Designing a minibinder for a ribosomal-protein-alanine N-acetyltransferase

How does a small helical protein hold on to a surface that mixes aromatic rings, charged side chains and exposed loop backbone? Rings offer something to pack against, but any polar group that gets covered gives up its water and needs a new partner. That is the problem posed by this site on ribosomal-protein-alanine N-acetyltransferase from Alteromonadaceae.

The target sequence, which may be one domain of the protein: MHMTELTTERLRLRPFRTDDAGALNRINSRSEVMRYIGKPVETIRNTEDYLRESVLADYSKYGFGRHAVIEQHSGELIGFCGLKYLPDLDEVDIGYRLHPDYWGLGYATEAGQATMKFGREKLGLSRIIGIAMDENTASIEVLKKLGLKPDGRVNHLGTECARFLWQA

The starting minibinder, 78 residues long: VTTPLPKAGNRAELIRIVEEQIAAARALPPSESVRRLIDSLEGLEIRAKLIRDDAEAVGLGQAYLRELIEAFLAEEAQ

The predicted pose of the binder on its target:
Amino acid sequence: MHMTELTTERLRLRPFRTDDAGALNRINSRSEVMRYIGKPVETIRNTEDYLRESVLADYSKYGFGRHAVIEQHSGELIGFCGLKYLPDLDEVDIGYRLHPDYWGLGYATEAGQATMKFGREKLGLSRIIGIAMDENTASIEVLKKLGLKPDGRVNHLGTECARFLWQA
Amino acid sequence: VTTPLPKAGNRAELIRIVEEQIAAARALPPSESVRRLIDSLEGLEIRAKLIRDDAEAVGLGQAYLRELIEAFLAEEAQ
Repeated sequence: MHMTELTTERLRLRPFRTDDAGALNRINSRSEVMRYIGKPVETIRNTEDYLRESVLADYSKYGFGRHAVIEQHSGELIGFCGLKYLPDLDEVDIGYRLHPDYWGLGYATEAGQATMKFGREKLGLSRIIGIAMDENTASIEVLKKLGLKPDGRVNHLGTECARFLWQA
Repeated sequence: VTTPLPKAGNRAELIRIVEEQIAAARALPPSESVRRLIDSLEGLEIRAKLIRDDAEAVGLGQAYLRELIEAFLAEEAQ
């Protein structure tokens, strides 16, 4: 099963590789990025392990996963966006995370729109959720712009989150 | 884990066939290729449950199931 590359006006969403660990770690080491995630700051080695054991493994298992988000003008990896199956919730989640220098430019929404289209049209999904802590208003605004609607609350791995839902 | 595979007429039958292949794979001697097969079959089962249209889930799922089993058997024949 081959992972699909997606292209938007300003972005290229491509499969991660393990050698993306440095760029991703630079993003995930930022405290403002990790504020609502609850994970410790990761080393480059830990980020490489995460890519191999989680991200690339998801590609092999499900045929989808988080994409590396590349800003086309600069060629820089600026974050991730993509779909992930969450076993504890038995749902497919859309998630995104960008370097702070690229916040407020509509990139999360742009990447997310391509990802939603991929999930609907290529994967044939009937449901896609998004989850966010109530305080993460920026993420919630992106979910609403992607067409997801409030749909109650869930506990994900011990954290209470608002749930948003797109349903076919 | 054998060919030819039964044909599924609906999603429930497809999922049952996939579960039978998982059980058959778990009965094999452990190896990297067996582990990868089981992991892929589990992923296929999840994808088949998530696809909106029943006929689409069956069609895509059967095609991928055949691909997985044939690739595994080809690898084991080497």

Every structure and every effect on binding here is computed, not measured. Each step changes the incumbent, the best design so far, and only improvements are carried forward.

Step 1. After I46W, how well does the binder bind?

Result: Far less well, by prediction. Ile46, in the binder's second helix, rests against target Tyr62 and Tyr85. With tryptophan there, no reliable complex emerges, perhaps because the large ring cannot fit beside the tyrosines.

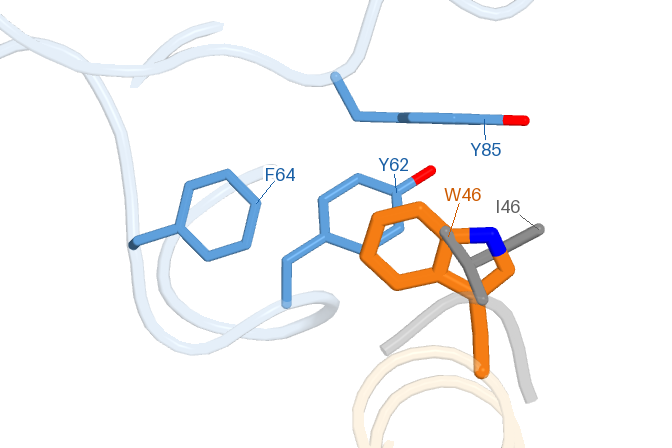
I46W beside target Tyr62, Phe64 and Tyr85, with the old side chain gray, the new one orange and target residues blue. Here and below, any dashes link polar atoms that lie close in one sampled model; the text counts only contacts that most of the models share.

Step 2. Does L44K+L50F bind more poorly than the incumbent?

Result: Yes, predicted binding is far weaker. In the second helix, binder Leu44 only grazes target Lys61, while Leu50 lies against target Val92 and hydrogen-bonds through its backbone to target Ser126. The variant cannot be placed with confidence, and this pair alone doesn't reveal which change is responsible.

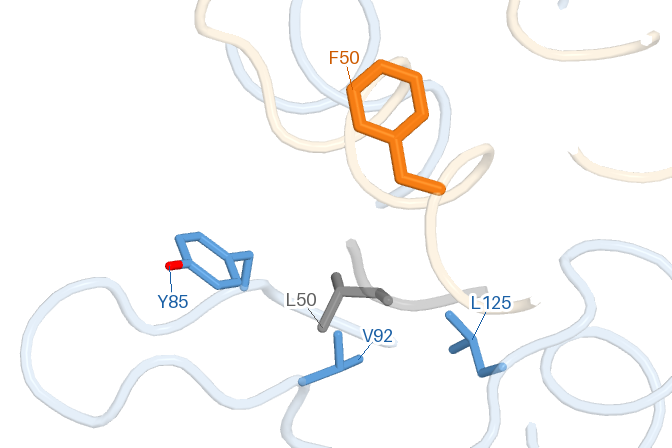
L50F, laid onto the earlier pose, near target Tyr85, Val92 and Leu125.

Step 3. Does R47K+R52L affect binding?

Result: It seems to: modelled binding falls sharply. Binder Arg47, in the second helix, leans on target Tyr62 and hydrogen-bonds to its backbone. Arg52, in the following loop, touches target Ser126. The variant has no dependable pose, so keeping a positive charge at 47 is not enough in this pair.

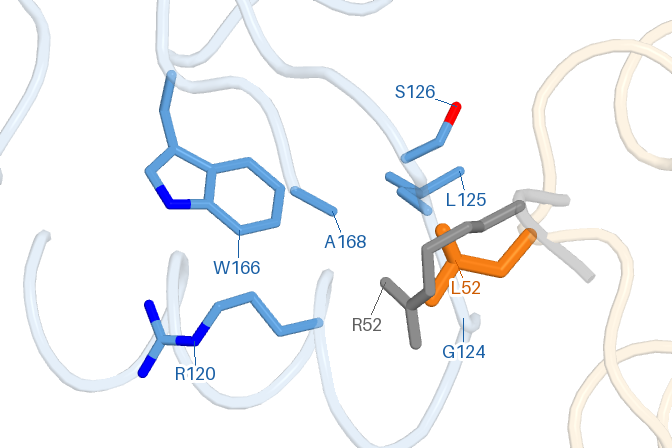
R52L near target Arg120, Gly124 and Ser126.

Step 4. What does I46V+R52A do to binding?

Result: Little is predicted to change, and the starting design stays. Binder Val46 still reaches target Tyr62 and Tyr85. Ala52 trades the contact with target Ser126 for a backbone hydrogen bond to target Gly124. Arginine thus looks dispensable at 52, which casts suspicion on R47K in the previous step.

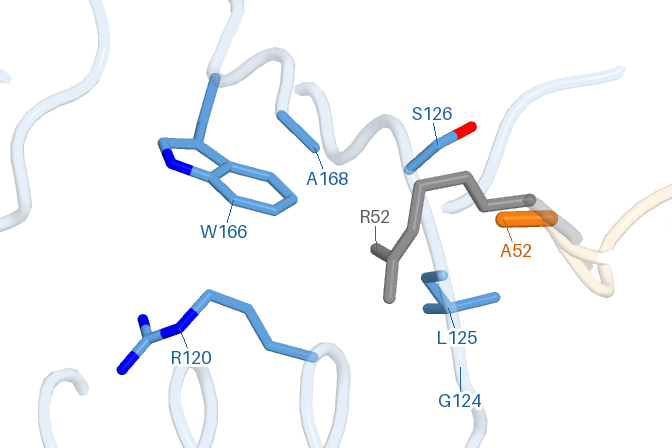
R52A near target Gly124, Leu125 and Ser126.

Step 5. How well does the binder bind with R47Q+R52Q?

Result: Far less well in the model, with no trustworthy placement. Glutamine can donate hydrogen bonds, but it is neutral and shorter than arginine, and may fail to reproduce binder Arg47's hold on target Tyr62.

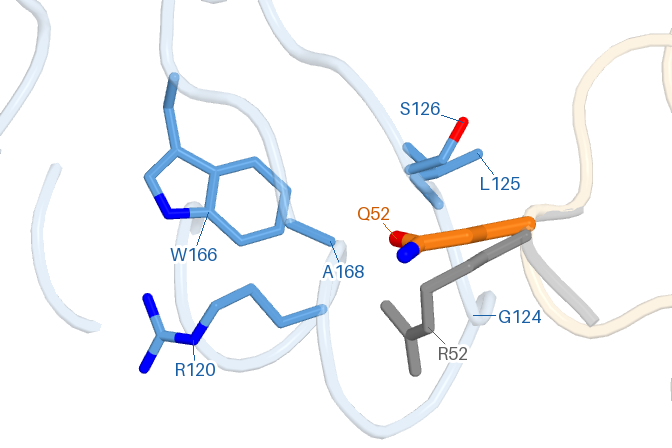
R52Q, laid onto the earlier pose, near target Arg120, Gly124 and Ser126.

Step 6. Is L50W a weaker binder than the incumbent?

Result: Yes, it is predicted to be weaker, and its pose is uncertain. Tryptophan may be too bulky to sit by target Val92 while the binder's backbone stays paired with target Ser126.

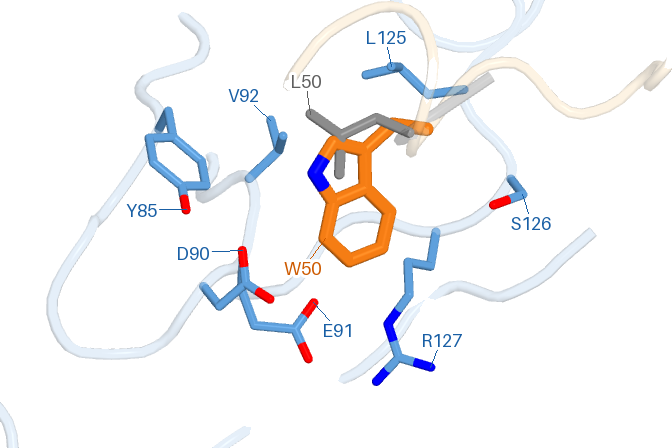
L50W among target Tyr85, Val92, Ser126 and Arg127.

Step 7. Does R47I+R52K make a difference?

Result: Apparently so: computed binding weakens, and no clear pose remains. Lysine preserves the charge at binder position 52, but the Ile47 side chain cannot hydrogen-bond to target Tyr62. Losing Arg47 is the likely common cause here and in steps 3 and 5, although position 52 changes each time too.

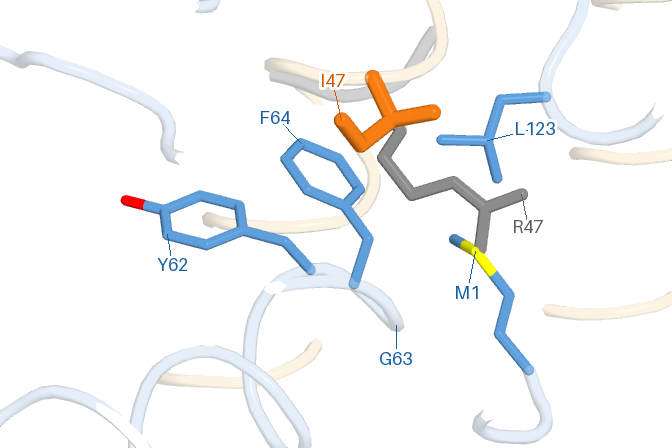
R47I near target Tyr62, Gly63 and Phe64.

Step 8. What about D39N+I46T?

Result: Predicted binding improves, and this becomes the incumbent. Both second-helix positions keep their partners: Asn39 meets target Lys61, and Thr46 meets target Tyr62 and Tyr85. One change removes a negative charge, and the other makes a branched side chain smaller and more polar. These contacts neither explain the gain nor apportion it.

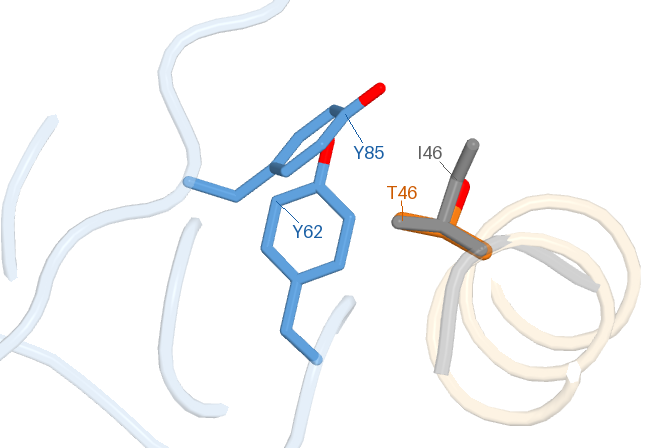
I46T beside target Tyr62 and Tyr85.

Step 9. After E56A, how does binding look?

Result: Worse than before, by prediction. Neither residue at this spot in the binder's third helix steadily touches the target. Elsewhere, binder Ile51 gains contact with target Gly124 and binder Leu50 loses target Val92, suggesting an indirect effect on how the binder sits.

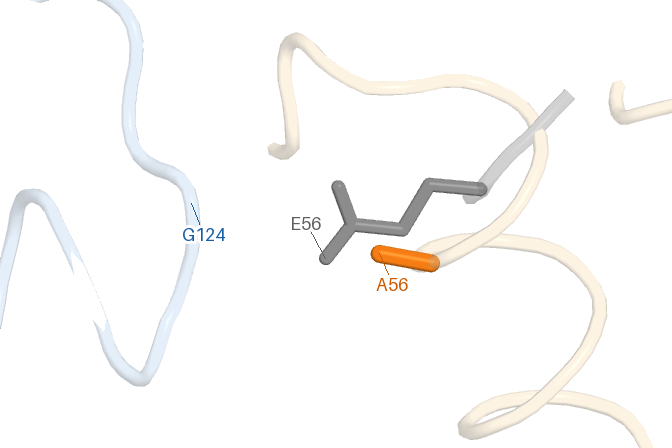
E56A with target Gly124.

Step 10. Does N39T+T46I bind less well than the incumbent?

Result: Yes, the model finds it weaker. Binder Thr39 still touches target Lys61, and the restored Ile46 still meets target Tyr62 and Tyr85, so the contacts leave the loss unexplained. Asn39 and Thr46 stay.

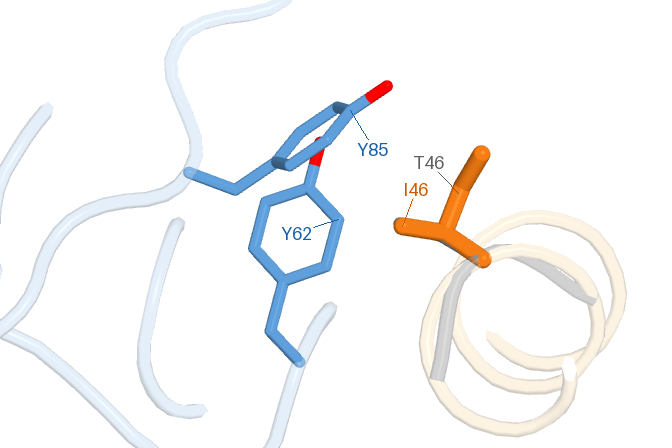
T46I beside target Tyr62 and Tyr85.

Step 11. Does E42L alter binding?

Result: It seems to: predicted binding improves greatly, and E42L joins the incumbent. Glu42, in the binder's second helix, forms a salt bridge with target Lys61, whereas Leu42 has no steady target partner. The gains appear elsewhere. Binder Ser40 hydrogen-bonds to the backbone of target Ser60, and binder Leu50 recovers the backbone bonds to target Ser126 seen in the starting design. Meanwhile, binder Arg47 stops packing against target Tyr62, and Leu50 leaves target Val92.

An exposed salt bridge is often worth little, since water serves both charges well. Removing this one may let the helix settle into better hydrogen-bonding geometry.

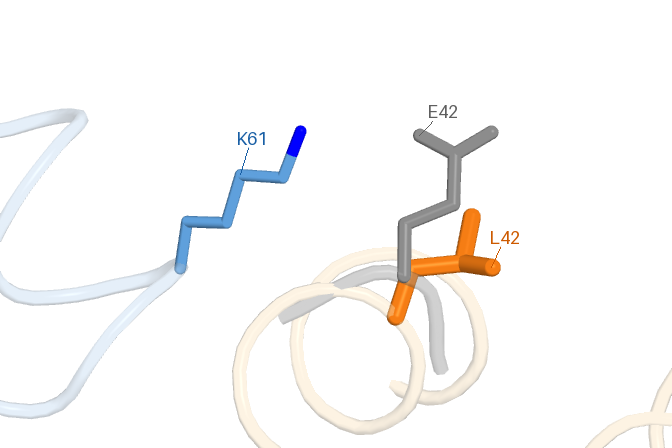
E42L with target Lys61.

Step 12. What is the effect of I17L+L50F?

Result: Essentially none is predicted, so the incumbent stays. Position 17, in the binder's first helix, makes no lasting target contact either way. Phe50 keeps leucine's contacts with target Tyr85 and Ser126 and adds target Asp90, Glu91, Val92 and Arg127, while binder Lys49 gains a salt bridge to target Asp90. The cost of covering charged groups may cancel the extra packing. Phenylalanine's tolerance here points toward L44K in step 2, though the background differs.

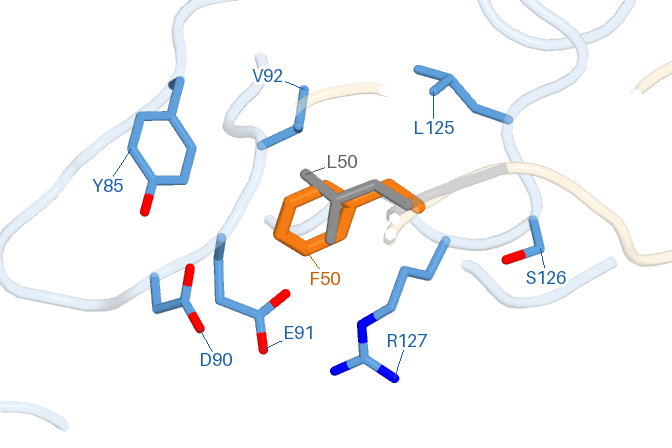
L50F among target Tyr85, Asp90, Glu91, Val92 and Arg127.

Step 13. With N39D, how well does the binder bind?

Result: Far less well, according to the prediction. Binder Asn39 lies against target Lys61, and restoring aspartate leaves no reliable complex. The two residues are nearly the same size, so charge or the lost amide donor probably matters. A nearby lysine does not guarantee that an acid is welcome.

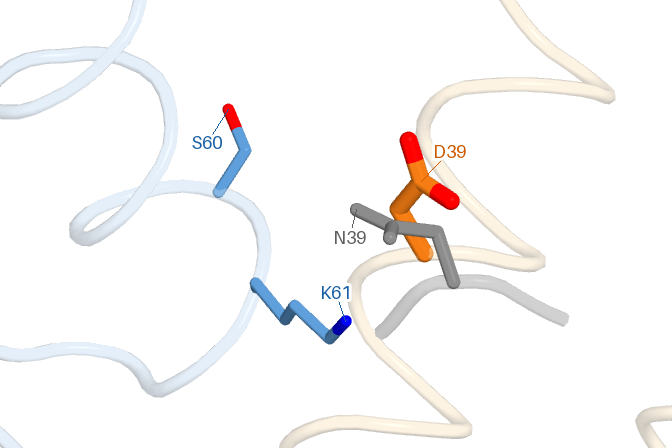
N39D near target Ser60 and Lys61.

Step 14. Is A57Y+Y64F poorer than the incumbent?

Result: Yes, far poorer in computed binding. In the binder's third helix, Ala57 touches target Gly124. Tyr57 also reaches target Glu121 and Leu123, hydrogen-bonding to the former's backbone, while binder Phe64 keeps tyrosine's contact with target Met1. Binder Leu50 gains target Val92, and binder Arg52 bonds to the backbone of target Leu125.

However, binder Ser40, Arg47 and Leu60 lose their contacts with target Ser60, Phe64 and Lys122, respectively. The larger residue at 57 may tilt the binder, but the missing hydroxyl at 64 could also contribute.

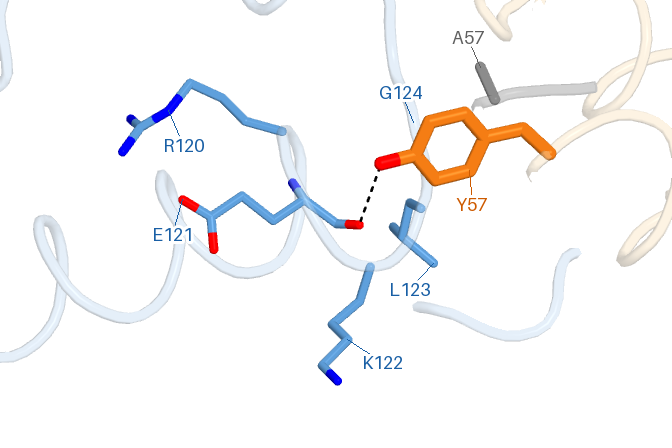
A57Y near target Glu121, Lys122, Leu123 and Gly124.

Step 15. Does E67Q affect binding?

Result: It doesn't appear to in the model, and the change is not kept. Glu67, in the binder's third helix, rests on target Met1, which Gln67 only brushes. Neither the charge nor the closer contact seems important.

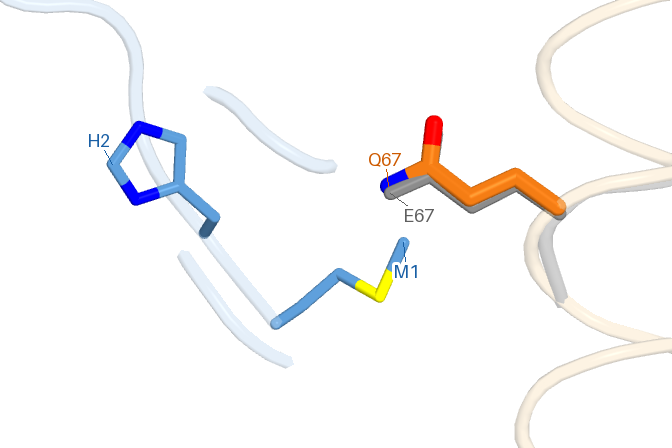
E67Q near target Met1 and His2.

Step 16. What does E67Q+L68Q do to binding?

Result: It severely impairs predicted binding. Binder Glu67 and Leu68 both lie against target Met1, and the variant has no convincing pose. Since E67Q alone is tolerated, L68Q is the likely cause. A polar amide may spoil packing against the methionine or within the binder itself.

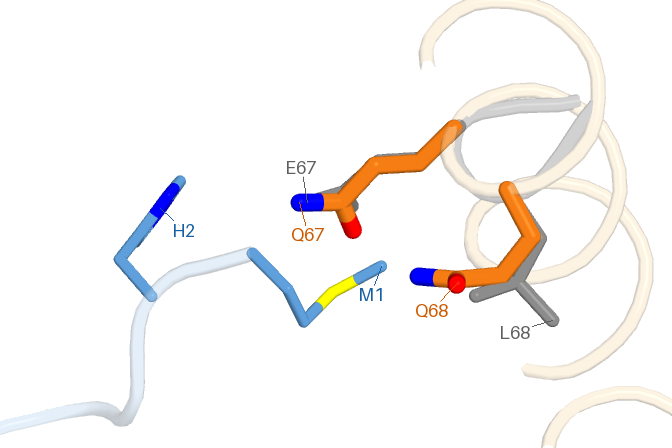
E67Q+L68Q, laid onto the earlier pose, near target Met1 and His2.

The best design overall is D39N+E42L+I46T, from step 11. It has a confidently modelled interface and is predicted to bind far better than the start.

Its sequence: VTTPLPKAGNRAELIRIVEEQIAAARALPPSESVRRLINSLLGLETRAKLIRDDAEAVGLGQAYLRELIEAFLAEEAQ

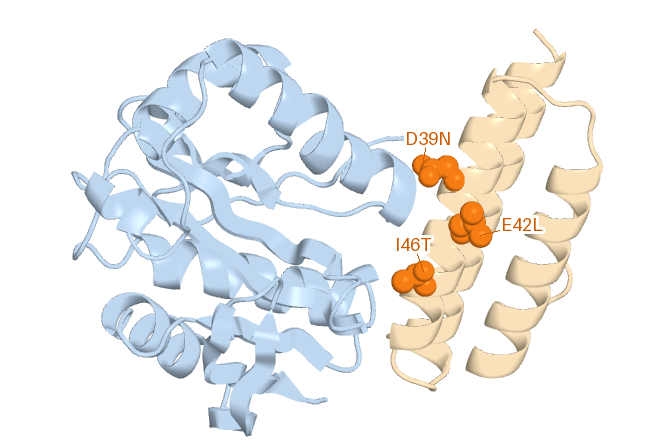
The final complex, with the target pale blue, the binder pale orange and side chains that differ from the start as orange spheres.

So what does this target want? Along the binder's second helix, the predictions favor neutral residues near target Lys61, namely Asn39 and Leu42, and a compact branched residue such as Thr46 against target Tyr62 and Tyr85. They also favor hydrogen bonds to the target's backbone: binder Ser40 to target Ser60, binder Arg47 to target Tyr62, and the main chain of binder Leu50 and Arg52 to target Ser126 and Gly124. Arginine looks worth keeping at 47, while 52 seems more forgiving. Leucine suffices at 50, with phenylalanine tolerated in the final background. On the third helix, the favored design keeps small Ala57 against target Gly124, Leu60 against target Lys122, and Tyr64 and hydrophobic Leu68 against target Met1.

The predictions argue against acids at binder positions 39 and 42 and tryptophan at 46 or 50. Less directly, they also disfavor lysine at 44, glutamine at 68, and the A57Y+Y64F pair.